Scientist: The target is a PH domain-containing protein from Actinoplanes: MSIDRTSPSTPRCGWAVYYADRRIVVTSWYVETRAGRYPIADLDGVLRHLDFRHQGRGPRWMEIRAVYRGVDVLLFGTRDKADFERVRRALIRAVEINSSPLP

The starting nanobody is: QVQLVESGGGSVQAGGSLRLSCAASGQTVSNFLIGWFRQAPGKEREGVAALNGDSGSTYYADSVKGRFTVSLDNAKNTVYLQMNSLKPEDTALYYCAAIDLDSGYSSEDGGGDYWGQGTQVTVSA

The two are predicted to dock like this:
């Protein structure tokens, strides 16, 4: 019987919370949004950051997207740059913890 | 500001049950993400269960899934951790922690804003 040390649904570290508000919760094990819960292990390790602005003017809209089991999903969107950066850093941290190789 | 007080710890034999309580004062628990953590001697603190007081969503570590249940009593402003089928490896100091969902909590360390004092759970073979 072989032992799967790094299965996609079994994180290596204990549960930790990197960002939390009523819109999004980012933990070492999952991201929770209004659309559902996404285990970090099931996300593509590539987060996509999109920044929209009408002709360089007007309200800014920023999104973070990922691929969840082959489907493109919106994880977070906001017009508030400070909120965006806080959530972005938390998501990067969560993905790095789960994808970093041990020496 | 919220204050958390844990209770319900004790000693039981393997296969037994305990219910831990995390009583909150100062604010309603529906404003918080509540987490249960444990730390055994010589080990790092680990999260075991969580409840989002706003969404009602729950989460469990694989090691306790099916044996532990987290629940909320809004009238008593208290979160419970029901621990069934206890094993010696569940022996640890158990903490509840709260993260204010209105403040936009952000941490690289993964800690909570508010912590209780901890309650000891000891499971003998």

Colleague: Every structure and outcome here is a model's prediction, not an experimental measurement.

Scientist: Numbering each chain sequentially, what happens to binding with aspartate in place of the binder's Asn31, valine in place of Ile99 and tyrosine in place of Ser106?

Colleague: It probably improves, making this design the baseline. In CDR1, Asp31 turns a hydrogen bond with the target's Arg22 into a salt bridge. In CDR3, Val99 loses packing against target Val17, while Tyr106 keeps serine's contacts with target Tyr19 and Arg86 and adds Arg89. No substitution can be credited separately.

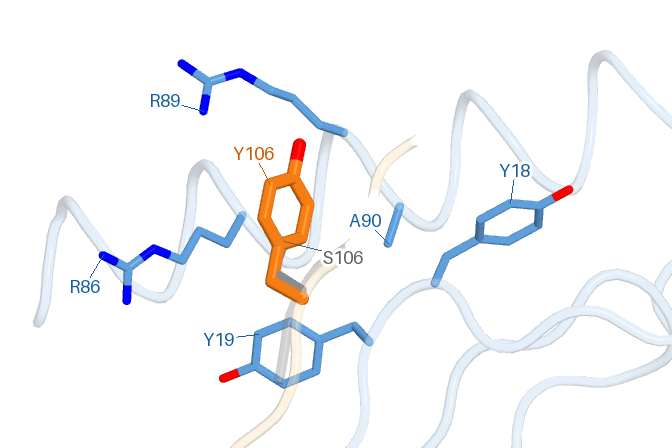
Tyrosine (orange) in place of Ser106 (gray), with target Tyr19, Arg86 and Arg89 (blue). The close-ups each come from a single predicted structure, whose polar contacts are dashed; the text counts only contacts that most of the models share.

Scientist: Is tyrosine in place of Gly110 a gain-of-binding substitution?

Colleague: No, it is predicted to be neutral, so the baseline stands. Glycine only grazes the target; the ring rests on target Trp15 and Ala16 without evident benefit.

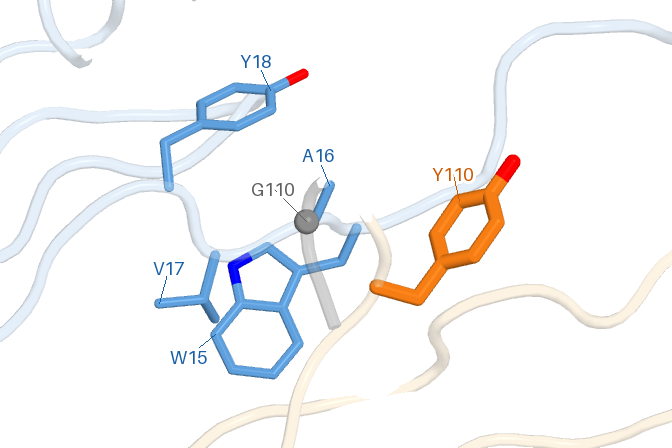
Tyrosine in place of Gly110, with target Trp15 and Ala16.

Scientist: Would aspartate in place of Gly111 make the binder better?

Colleague: Probably not; it looks unchanged. Both residues merely brush target Val17, and the charge finds no partner.

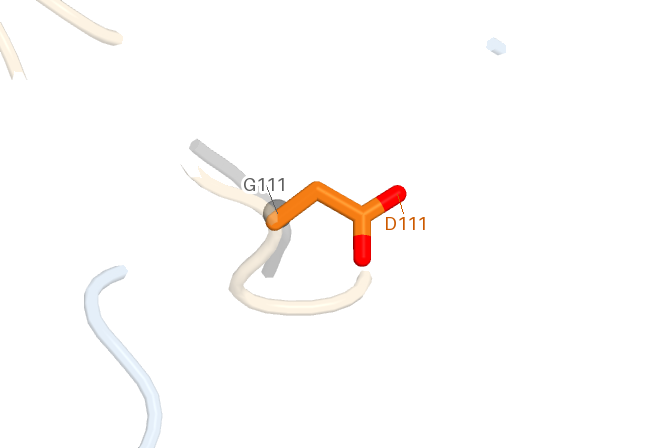
Aspartate in place of Gly111, with no target residue close enough to draw.

Scientist: Should arginine in place of Gly111 go into affinity maturation?

Colleague: It's optional; predicted binding is unaffected, and glycine stays. Arginine makes no lasting target contact, which may explain why either charge is tolerated.

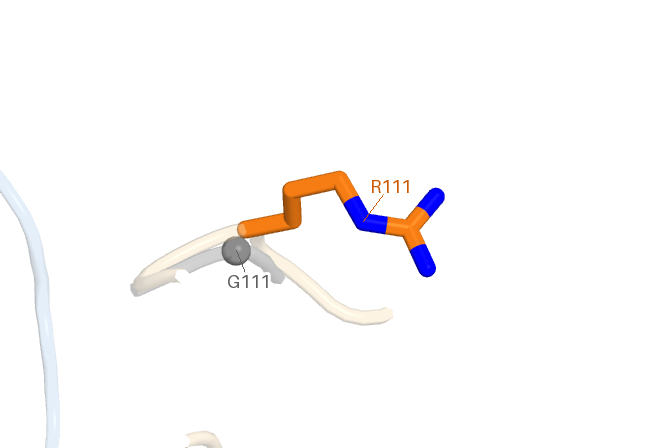
Arginine in place of Gly111, with no target residue close enough to draw.

Scientist: How would you classify binding with proline in place of Ser57, tryptophan in place of Leu101 and proline in place of Glu108?

Colleague: Sharply decreased, by prediction, with no reliable binding arrangement. In the baseline, CDR2's Ser57 hydrogen-bonds to target Glu32, Leu101 nestles against target Ala20, Asp21 and Arg22, and Glu108 is peripheral. Prolines could distort the loops, or tryptophan could crowd the site.

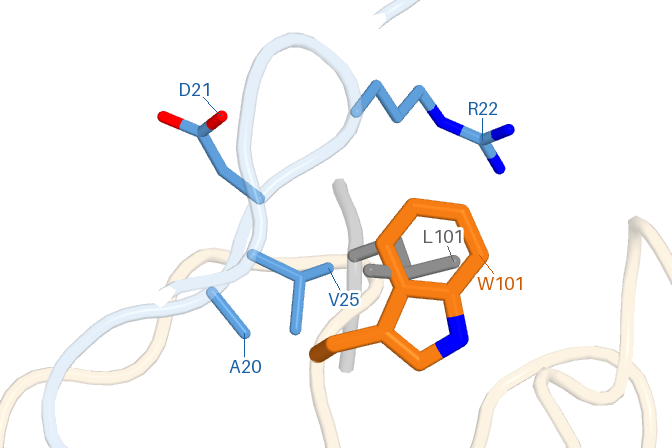
Tryptophan in place of Leu101, with target Ala20, Asp21 and Arg22.

Scientist: Could phenylalanine in place of Asp54, asparagine in place of Ser57 and leucine in place of Gly104 cost some grip?

Colleague: No, the modelled grip stays as before, as does the baseline. Phe54 trades a salt bridge with target Arg22 for packing. Asn57 keeps the hydrogen bond to target Glu32 and leans on Arg37, while Leu104 only skims the surface.

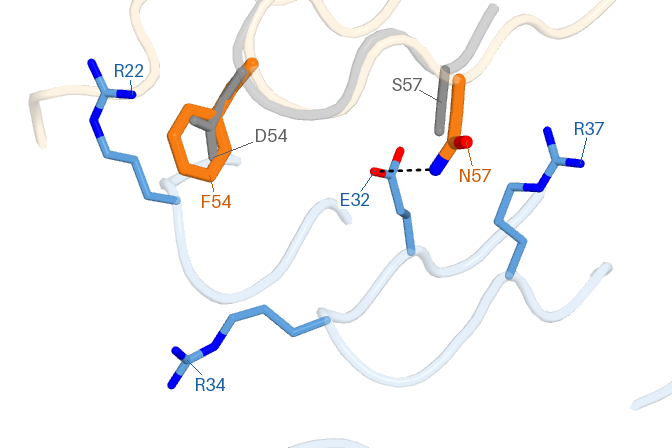
Asparagine in place of Ser57 and phenylalanine in place of Asp54, with target Arg22, Glu32 and Arg37.

Scientist: What happens with tryptophan in place of Asp31, glutamate in place of Asp102 and methionine in place of Gly104?

Colleague: Binding probably deteriorates greatly. Trp31 gives up the salt bridge to target Arg22, although Glu102 keeps its own and Met104 gains contact with target Tyr19 and Arg86. Losing a polar partner at 31 may matter, but that substitution isn't isolated.

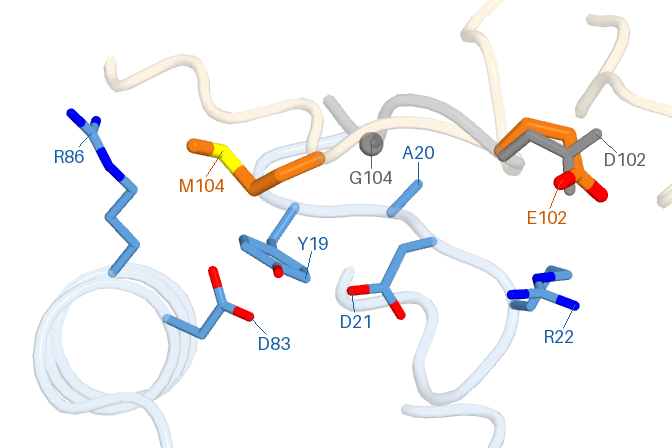
Methionine in place of Gly104 and glutamate in place of Asp102, with target Tyr19, Arg22 and Arg86.

Scientist: Does aspartate in place of Tyr106 count as a gain of binding?

Colleague: No, the prediction is neutral, and tyrosine stays. A salt bridge to target Arg86 replaces the ring's packing against Tyr19, Arg86 and Arg89. This basic patch seems to accept either chemistry.

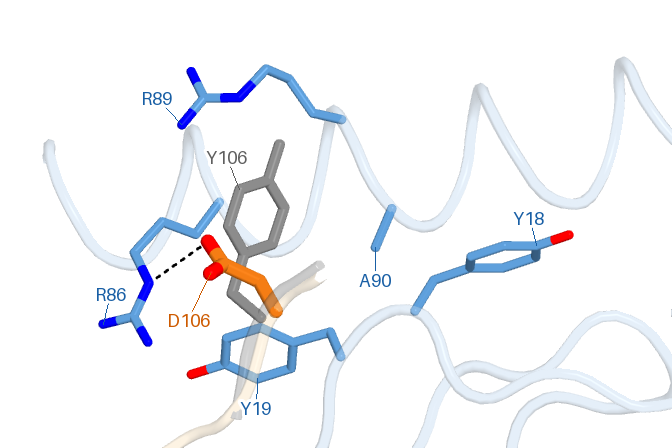
Aspartate in place of Tyr106, with target Tyr19, Arg86 and Arg89.

Scientist: Would leucine in place of Ala50, arginine in place of Ser55 and leucine in place of Ser107 improve the binder?

Colleague: Probably not; it looks unchanged. Leu50 reaches beyond target Trp15 to Trp29 and Tyr30, Arg55 turns a hydrogen bond with target Glu32 into a salt bridge, and Leu107 keeps the backbone bond to target Tyr18. However, the binder's Tyr105 loses its hold on target Val17 and Ala20, perhaps offsetting those gains.

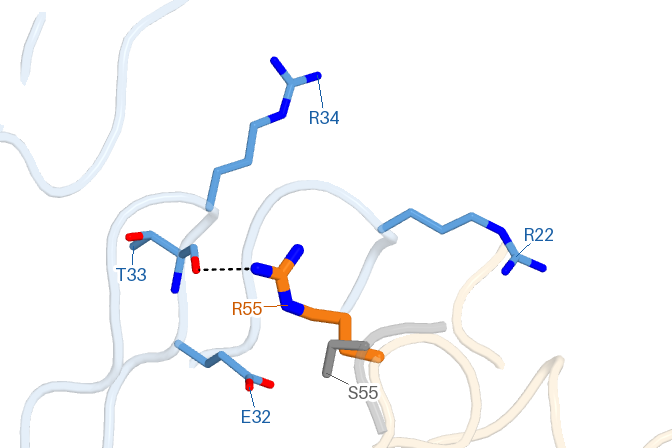
Arginine in place of Ser55, with target Glu32 and Thr33.

Scientist: Should aspartate in place of Gly35, serine in place of Asn52 and arginine in place of Tyr106 go forward to maturation?

Colleague: No; together they are predicted to undermine binding. The binder's hydrogen bonds from 52 and 55 to target Glu32 disappear. Arg106 brings positive charge near target Arg89, and Asp35, like glycine, hardly meets the target. Lost bonds and repulsion are both plausible causes.

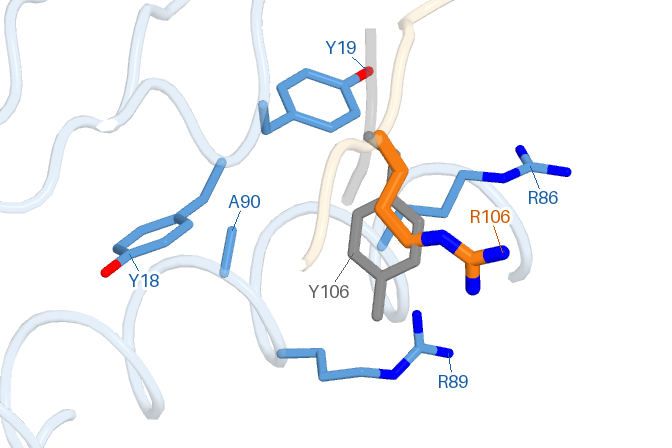
Arginine in place of Tyr106, with target Arg86 and Arg89.

Scientist: Classify the effect of tyrosine in place of Ala50, phenylalanine in place of Tyr59 and phenylalanine in place of Gly111.

Colleague: Predicted binding is unchanged, so the baseline holds. Tyr50 adds target Val17 to its Trp15 contact, Phe59 adds target Trp15 to Trp29 and Tyr30, and Phe111 remains marginal. The extra aromatic packing brings no apparent advantage.

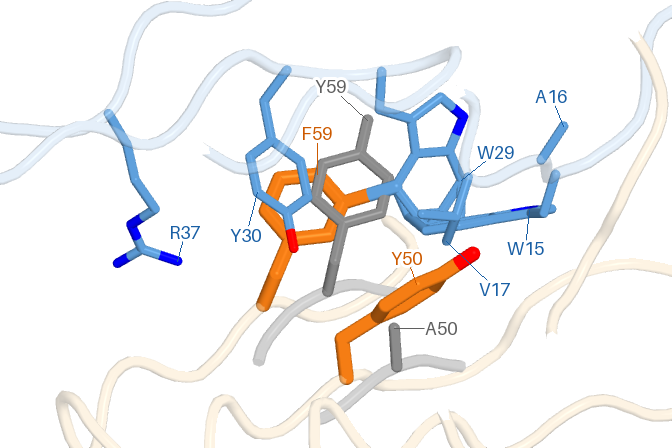
Phenylalanine in place of Tyr59 and tyrosine in place of Ala50, with target Trp15, Val17, Trp29 and Tyr30.

Scientist: Could tyrosine in place of Asp54 loosen the grip?

Colleague: No, the computed grip is the same, and aspartate stays. The ring lies against target Arg22 instead of forming a salt bridge, suggesting that this charge pair is replaceable.

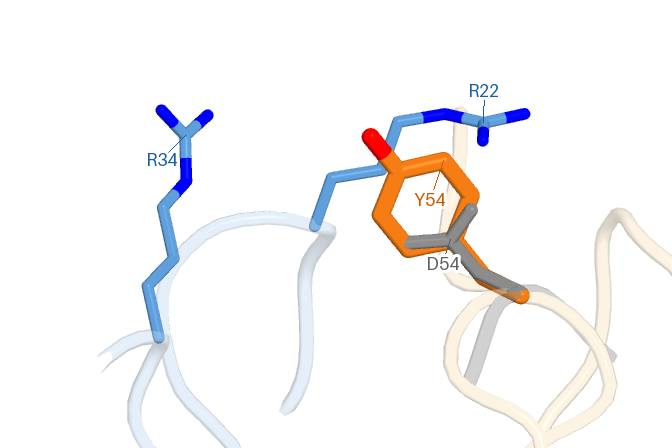
Tyrosine in place of Asp54, with target Arg22.

Scientist: What happens with asparagine in place of Asp31, aspartate in place of Gly111 and methionine in place of Gly112?

Colleague: Binding probably improves, and this becomes the baseline. Asn31 returns to hydrogen bonding with target Arg22, and Asp111 still just grazes Val17. Where glycine made no stable contact, Met112 covers the target's hydrophobic Trp15 and Val17. That is an appealing explanation, though methionine isn't tested alone.

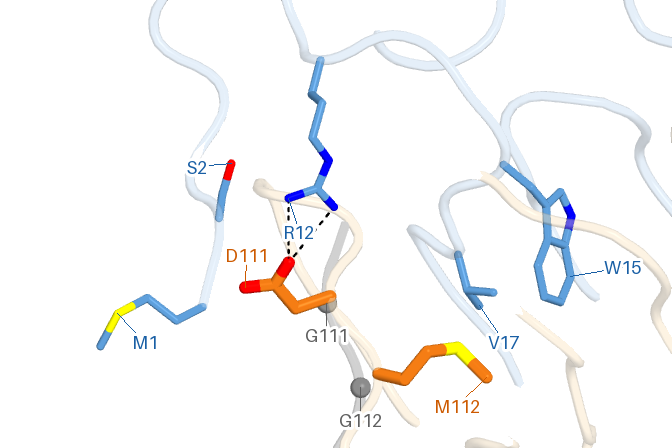
Methionine in place of Gly112 and aspartate in place of Gly111, with target Trp15 and Val17.

Scientist: Do isoleucine in place of Leu33, asparagine in place of Ser57 and tryptophan in place of Tyr106 make a gain-of-binding design?

Colleague: No, they are predicted to be neutral and aren't kept. Ile33 retains target Trp15 but swaps Val17 for Val25, and Asn57 shifts a hydrogen bond from target Arg37 to Glu32. Trp106 extends to target Ala90 but loses tyrosine's hydrogen bond to Arg89.

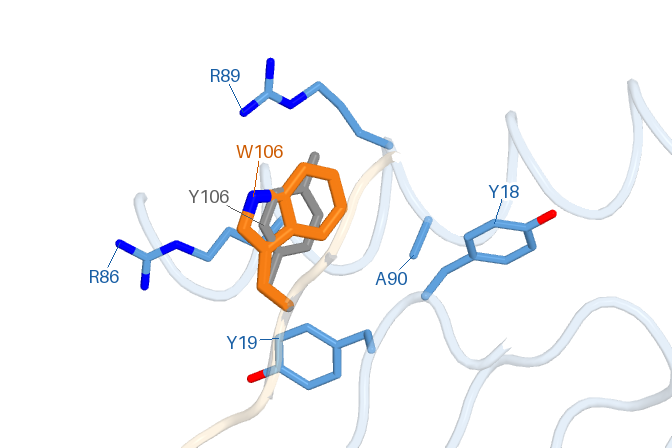
Tryptophan in place of Tyr106, with target Tyr19, Arg86, Arg89 and Ala90.

Scientist: Would leucine in place of Ile34, glutamine in place of Leu101 and glycine in place of Tyr106 make it better?

Colleague: Probably not; it looks far worse. Position 34 stays peripheral, but Gln101 loses leucine's packing on target Ala20 and Asp21 and its backbone bond to Arg22. Gly106 abandons the ring's contacts, and the binder's Ser107 loses its backbone bond to target Tyr18. CDR3 seems to come loose at several points.

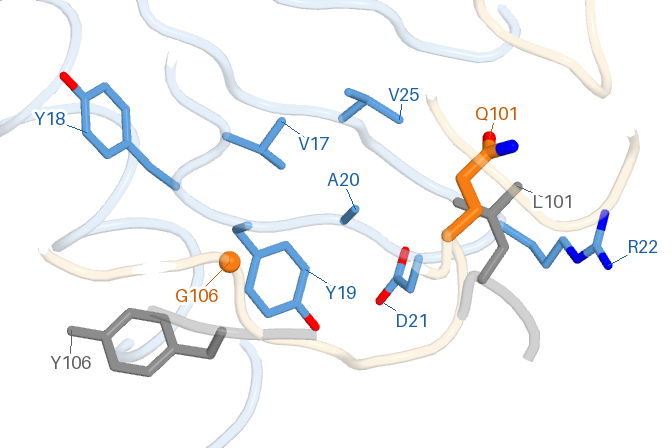
Glutamine in place of Leu101 and glycine in place of Tyr106, with target Tyr18, Tyr19, Ala20, Asp21 and Arg22.

Scientist: Do valine in place of Tyr59, glutamate in place of Ser107 and leucine in place of Gly110 belong in a maturation round?

Colleague: No; they are expected to weaken binding. Val59 keeps target Trp29 and Tyr30 but loses Arg37. Backbone hydrogen bonds vanish from binder positions 105, 107 and 110 to target Ala20, Tyr18 and Val17, respectively, suggesting that CDR3 slips out of alignment.

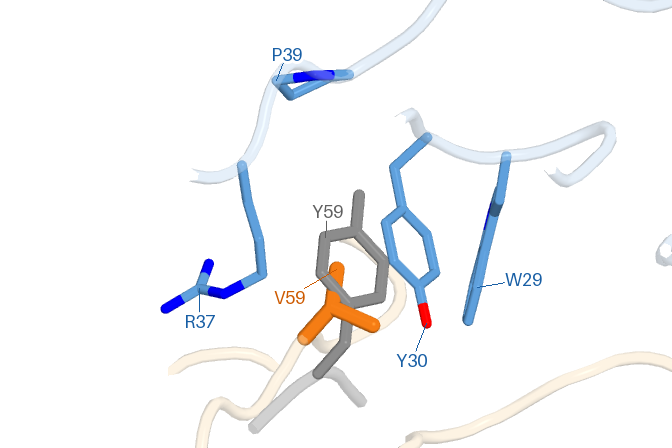
Valine in place of Tyr59, with target Trp29, Tyr30 and Arg37.

Scientist: How would you classify valine in place of Tyr59 alone?

Colleague: Unchanged in the prediction, so tyrosine stays. Valine again touches target Trp29 and Tyr30 without Arg37. This points to the substitutions at 107 and 110 for the previous loss.

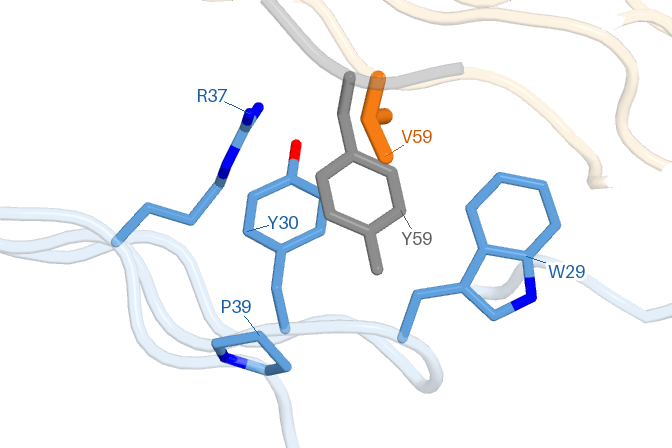
Valine in place of Tyr59, with target Trp29, Tyr30 and Arg37.

Scientist: Could proline in place of Ser103 cost some grip?

Colleague: No, the predicted grip tightens, giving a new baseline. Neither residue holds a target contact, so contacts don't explain it. Proline restricts backbone motion and may steady CDR3 in its binding shape.

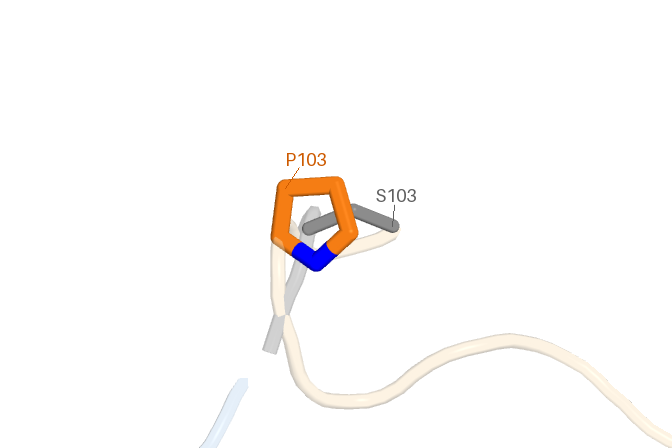
Proline in place of Ser103, with no target residue close enough to draw.

Scientist: What happens to binding with tryptophan in place of Ala50?

Colleague: It probably deteriorates. Both residues touch target Trp15, but the binder's Asn52 and Ala61 lose packing against target Glu32 and Trp29, despite new framework contacts elsewhere. Leucine and tyrosine were tolerated in combinations, so tryptophan may exceed the available room.

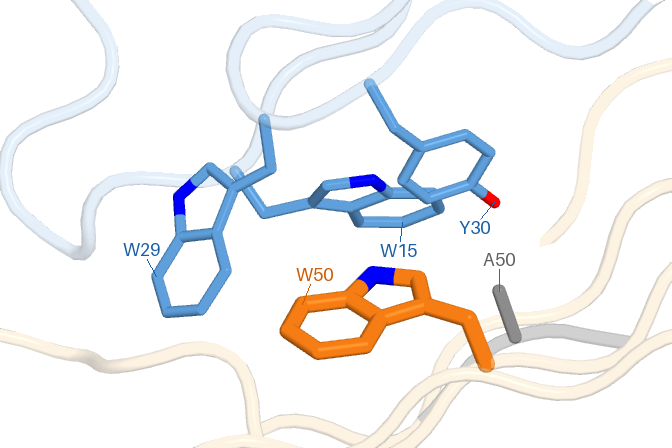
Tryptophan in place of Ala50, with target Trp15, Trp29 and Tyr30.

Scientist: Which design is best overall, and what does this target want?

Colleague: The best carries Val99, Pro103, Tyr106, Asp111 and Met112, with Asn31 restored, and is predicted to bind far better than the start: QVQLVESGGGSVQAGGSLRLSCAASGQTVSNFLIGWFRQAPGKEREGVAALNGDSGSTYYADSVKGRFTVSLDNAKNTVYLQMNSLKPEDTALYYCAAVDLDPGYYSEDGDMDYWGQGTQVTVSA

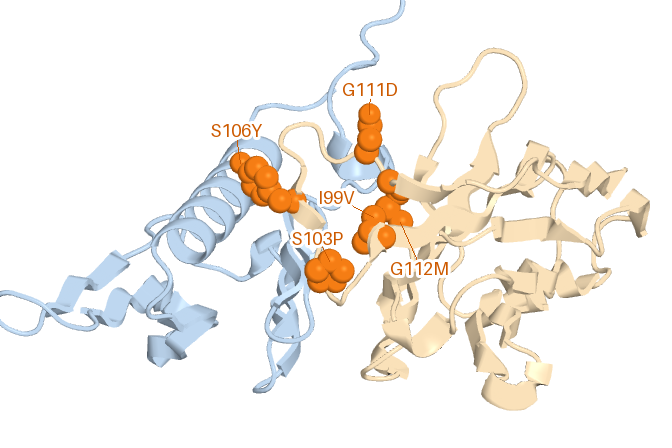
The final complex, with the target pale blue, the binder pale orange and side chains differing from the start as orange spheres.

Colleague: The predictions favor a CDR3 whose backbone pairs with the target's Val17 to Arg22 stretch through binder positions 101, 105, 107 and 110, with leucine at 101 and proline at 103. They favor hydrophobic cover for target Trp15 and Val17, as Leu33 and Met112 provide, and a nonpolar contact at 59 for target Trp29 and Tyr30.

Target Arg22 is best served by a polar residue at 31 and an acidic one at 102, and target Glu32 by hydrogen-bond donors at 52 and 55. Binder position 106 accepts an aromatic or aspartate, while 54 and 111 are permissive.

The predictions argue against tryptophan at 50 and against disturbing CDR3's backbone pairing. Less certainly, since these appear only in combinations, they disfavor replacing Leu101, tryptophan at 31, arginine or glycine at 106, and prolines at 57 and 108.